Substitutions in a nanobody against an AraC family regulator

The starting design is a nanobody modelled against strands and loops of an AraC family transcriptional regulator from an unclassified Novosphingobium, which it meets with all three CDRs and part of its framework. All structures and binding changes here come from computation, not experiment.

Target, possibly a single domain: MRFDPELKGEIPAAADSVRGPWKRVVRAVLDLAGPEAQLVRHAETPWASVTFSGARHTIVLGFEGEQAMDAADLFIFALPDHEFTISGRLVADATIRAVDQNMQPSPRVQVEAELLVLDDV

Starting nanobody: QVQLQESGGGLVQAGGSLRLSCAVSGITVSRLFLYWYRQAPGKQRELVAIITKGGKTSYADSAKGRFTISRDNTKNTVYLQMDNLKPEDTAVYYCNALYGYDEYWGQGTQVTVSS

Numbering is sequential along each chain, not an antibody scheme. The binder's Phe33, Tyr35, Leu47, Ile50 and Leu98 gather around target Phe52. In CDR2, Lys53 pairs with target Asp93, while Thr52 and Gly54 hydrogen-bond to target Glu83. In CDR3, Tyr101 lies against target Trp47, Arg56, Glu114 and Leu116. Each variant is made from the incumbent, the best design so far, and compared with it.

F33W is predicted to destabilize the complex severely. Phe33 sits against target Phe52, Leu90, Ala92 and Leu118, whereas the tryptophan variant cannot be placed reliably. The larger ring may not fit this hydrophobic patch.

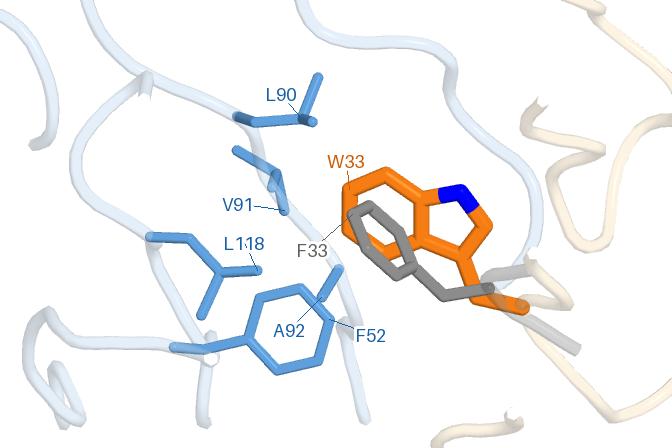
F33W, with the old side chain gray, the new one orange, and target Phe52, Leu90, Val91, Ala92 and Leu118 blue. Dashes in these pictures mark polar contacts in a single prediction; the text goes by what most predictions agree on, which may be fewer bonds.

With G54S+Y101H, predicted affinity falls. Ser54 still hydrogen-bonds to target Glu83. His101 gains hydrogen bonds to target Trp47 and Arg97, but of the tyrosine's packing partners it keeps only target Arg56. Lost packing is a plausible cause, though the serine could contribute.

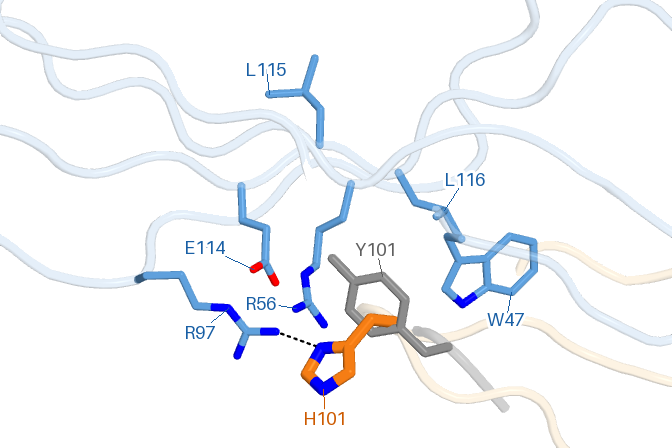
Y101H beside target Trp47, Arg56, Arg97, Glu114 and Leu116.

Y35K+G100S is expected to hurt badly. Tyr35 rests on target Thr51 and Phe52, and Gly100 only grazes target Asp93 and Leu116. No dependable binding geometry emerges for the variant, perhaps because a charge replaces a ring, or because CDR3 needs glycine's flexibility.

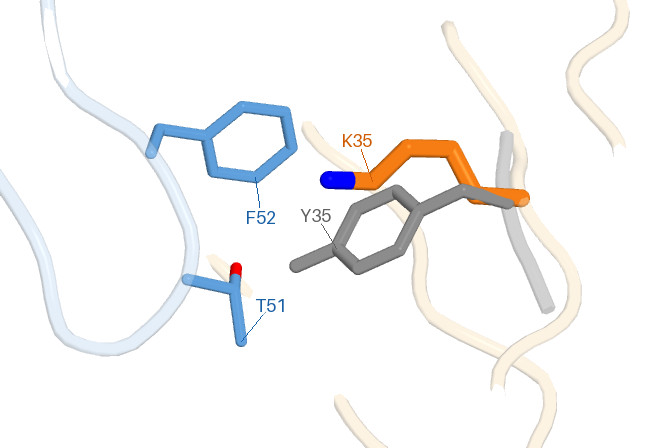
Y35K beside target Thr51 and Phe52.

Predicted affinity drops sharply with Y35F+G54Q. The pair removes a hydroxyl near target Thr51 and adds a long side chain where the backbone bonds to target Glu83. The variant's placement is too uncertain to tell which matters.

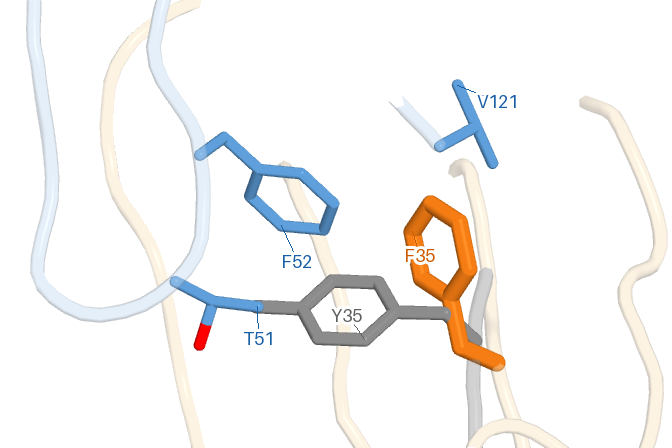
Y35F with target Thr51, Phe52 and Val121.

G54P is predicted to stabilize the complex and becomes the incumbent. The hydrogen bonds from binder positions 52 and 54 to target Glu83 disappear, but proline lies against target Asp81, His82 and Glu83. Its compact ring, possibly also stiffening CDR2, seems to outweigh those losses.

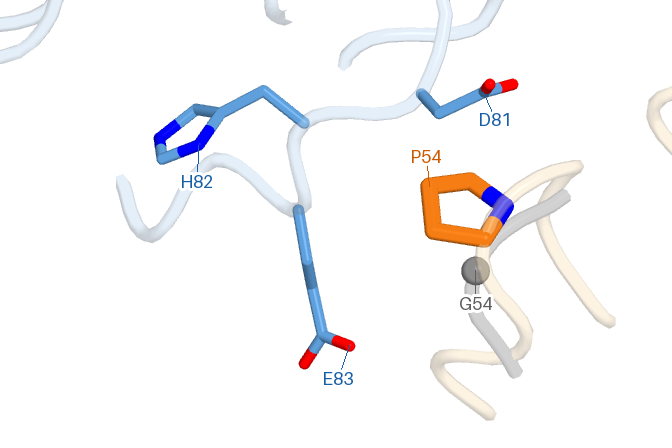
G54P beside target Asp81, His82 and Glu83.

For F33G+T52R, the prediction is a far less stable complex. Glycine removes the ring touching target Phe52, Ala92 and Leu118, while arginine adds bulk and charge where Thr52 just brushes target Val91. Either could explain why no convincing arrangement is found.

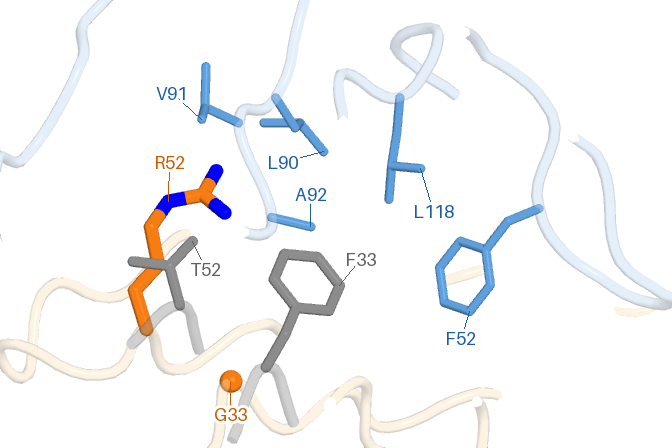
F33G+T52R with target Phe52, Leu90, Val91, Ala92 and Leu118.

V29A+Y101F raises predicted affinity, and both substitutions are carried forward. Position 29 has no lasting target contact before or after. Phe101 gives up the hydrogen bond to target Glu114 but keeps the packing, extends it to target Leu115, and bonds through its backbone to target Trp47. Elsewhere, Tyr35, Lys53 and Leu98 gain interactions with target Thr51, Pro80 and Leu118, respectively. The ring may settle better without its hydroxyl, although Ala29 could act indirectly.

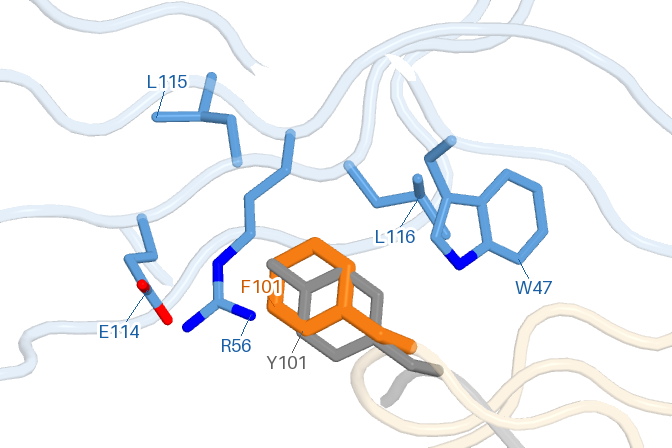
Y101F among target Trp47, Arg56, Glu114, Leu115 and Leu116.

P54G+F101Y is expected to hurt. These reversions restore the hydrogen bonds to target Glu83 and Glu114, but surrender the proline's packing and the interactions just gained. Close fit appears to be worth more here than those bonds, for which water can compete.

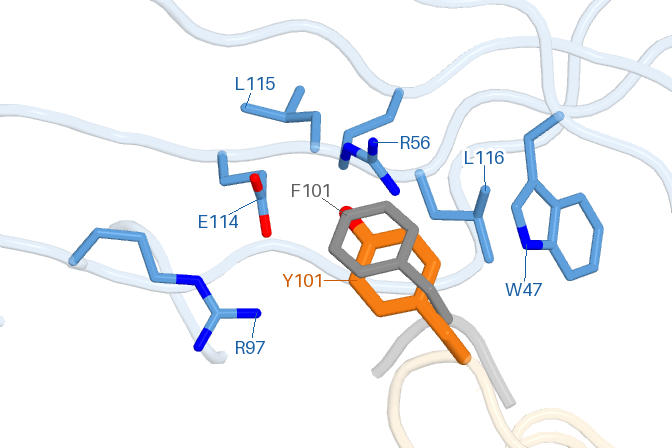
F101Y with target Trp47, Arg56, Glu114, Leu115 and Leu116.

With F33I+E103L, predicted affinity falls steeply. A branched side chain replaces the flat ring on the hydrophobic patch, and leucine cannot reproduce Glu103's hydrogen bonds to target Ser49, Thr51 and the Val50 backbone. The variant has no trustworthy bound model, and either loss could be responsible.

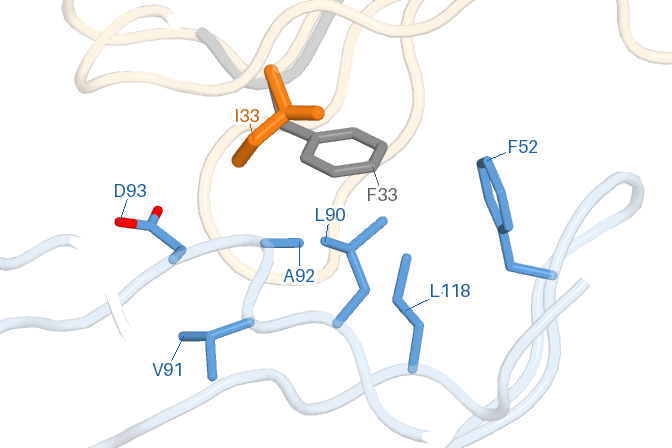
F33I, overlaid on the earlier design's pose, near target Phe52, Leu90, Ala92 and Leu118.

K53A is predicted to destabilize the complex greatly. Lysine makes a salt bridge to target Asp93 and a hydrogen bond to the backbone of target Pro80, and alanine holds neither. Binder Arg31 picks up a salt bridge to that aspartate, but apparently cannot replace a lysine positioned to reach both partners.

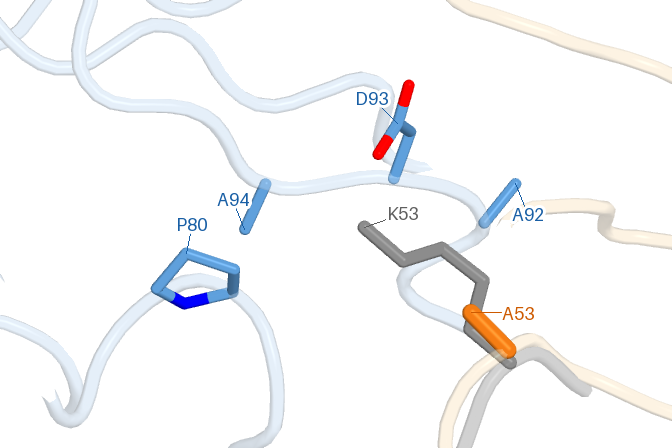
K53A beside target Pro80, Ala92, Asp93 and Ala94.

L34S+S58I is expected to help, and the pair joins the incumbent. Neither residue at 34 engages the target steadily, nor does Ser58 at this stage, but Ile58 reaches target Leu90. Tyr35 loses its hydrogen bond to target Thr51. The added hydrophobic contact is the likeliest reason for the gain, though it is never tested alone.

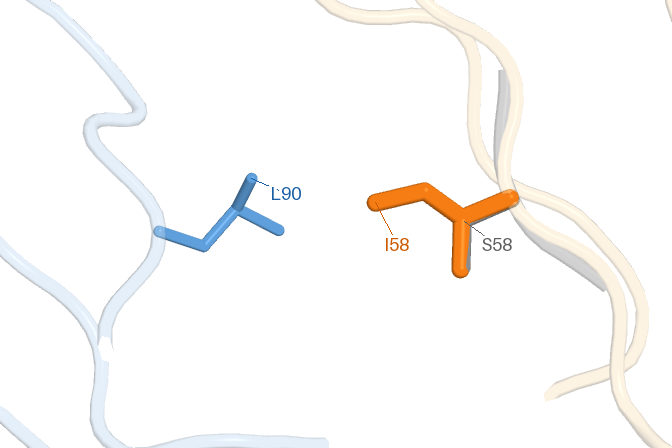
S58I beside target Leu90.

F33E brings a large fall in predicted affinity. The ring's contacts with target Phe52, Leu90, Ala92 and Leu118 give way to an uncertain placement. Burying a carboxylate there is probably costly, and the other replacements suggest that shape matters too.

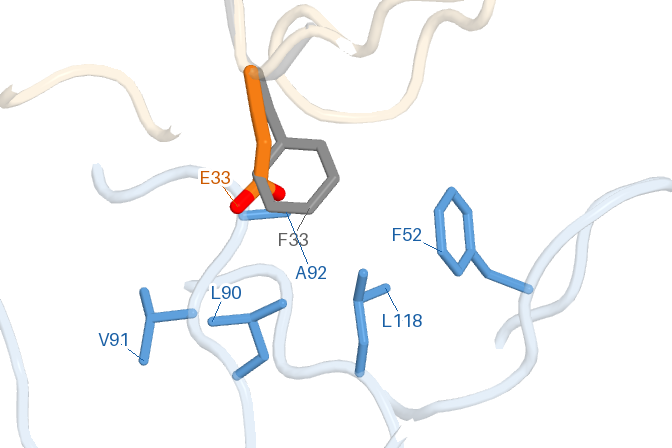
F33E, overlaid on the earlier design's pose, near target Phe52, Leu90, Ala92 and Leu118.

Y35A+F101M is predicted to destabilize the complex. Ala35 no longer reaches target Thr51 and Phe52, although binder Tyr37, Glu103 and Trp105 gain contacts there. Met101 keeps much of the ring's packing but loses target Leu115 and the backbone bond to target Trp47. Both sites plausibly suit a broad aromatic face better.

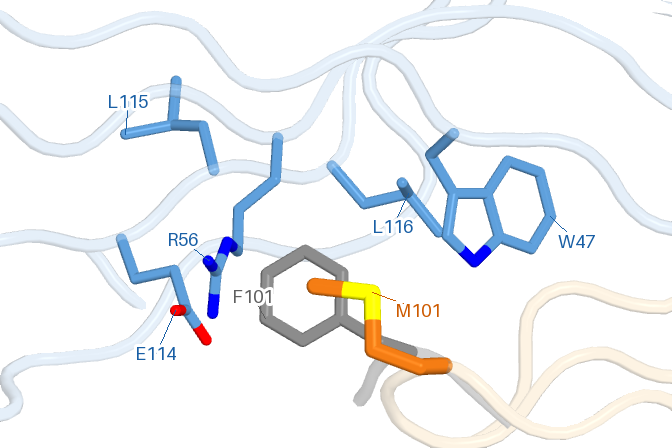
F101M among target Trp47, Arg56, Glu114, Leu115 and Leu116.

Y35R+I50P is expected to hurt a great deal. Arg35 keeps target Phe52 but loses target Thr51, and Pro50 lets go of target Val121. Binder Leu47, Pro54 and Ile58 also lose packing, which may mean that proline distorts the strand leading into the CDR2 loop.

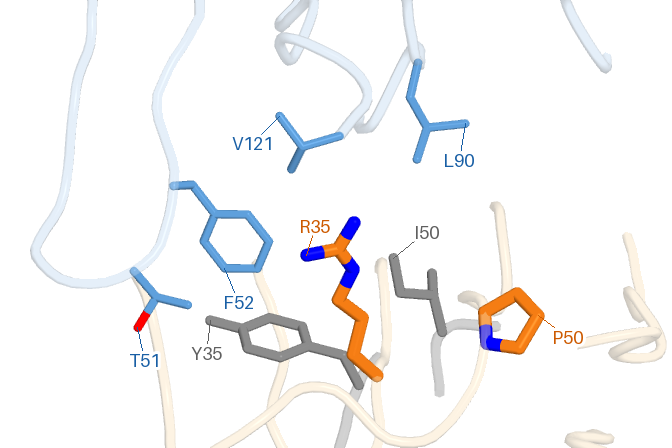
Y35R+I50P with target Thr51, Phe52, Leu90 and Val121.

N96S leaves predicted affinity about level, so the incumbent stays. Asn96 only skims target Thr51, and serine makes no persistent contact. Binder Trp105 loses its packing against target Val50 at little apparent cost.

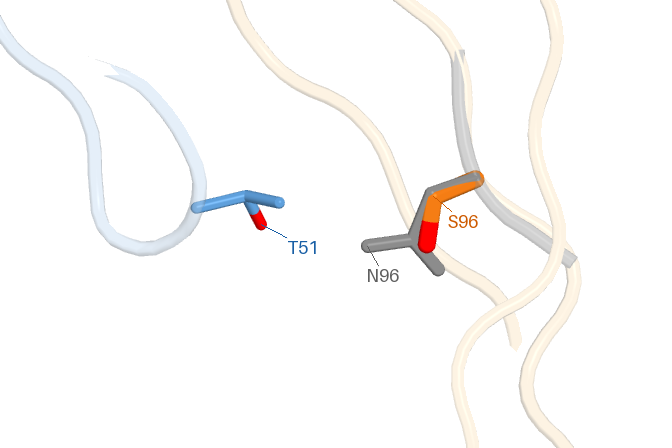
N96S near target Thr51.

Predicted affinity falls with Y35M+K53V. Met35 touches target Phe52 but no longer target Thr51, and Val53 lacks the lysine's bonds to target Pro80 and Asp93. Binder Phe33 and Leu47 also slip off target Phe52. The contacts do not explain why this is milder than K53A.

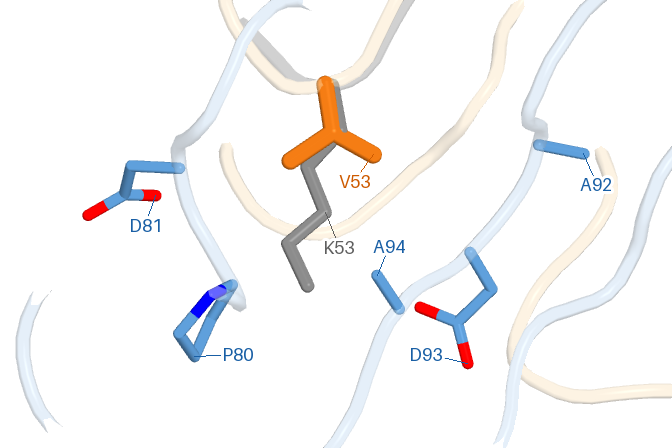
K53V beside target Pro80, Asp81, Ala92, Asp93 and Ala94.

The best design overall carries V29A+L34S+G54P+S58I+Y101F. Its interface is modelled with confidence, and its predicted affinity is far above the starting design's.

Final nanobody: QVQLQESGGGLVQAGGSLRLSCAVSGITASRLFSYWYRQAPGKQRELVAIITKPGKTIYADSAKGRFTISRDNTKNTVYLQMDNLKPEDTAVYYCNALYGFDEYWGQGTQVTVSS

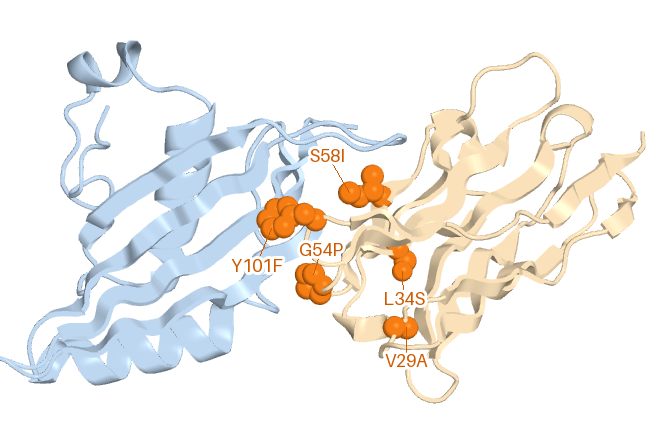
The final complex, with the target pale blue, the binder pale orange, and side chains that differ from the start as orange spheres.

For this target, the predictions favor aromatic packing supported by a few well-placed polar groups. The clearest preferences on the binder are phenylalanine at 33, against target Phe52, Leu90, Ala92 and Leu118, lysine at 53, reaching target Asp93 and Pro80, and proline at 54, against target His82 and Glu83. Each rests on a single substitution. Paired substitutions give weaker support to tyrosine at 35, isoleucine at 50 and 58, phenylalanine at 101 beside target Trp47, and glutamate at 103 for the target loop from Ser49 to Thr51.

The predictions argue against enlarging, shrinking or charging position 33, shortening Lys53 to a nonpolar residue, or replacing Tyr35, though that last is only tested in pairs. They also caution against preserving every hydrogen bond, since each favored variant gives up some hydrogen bonding while gaining packing.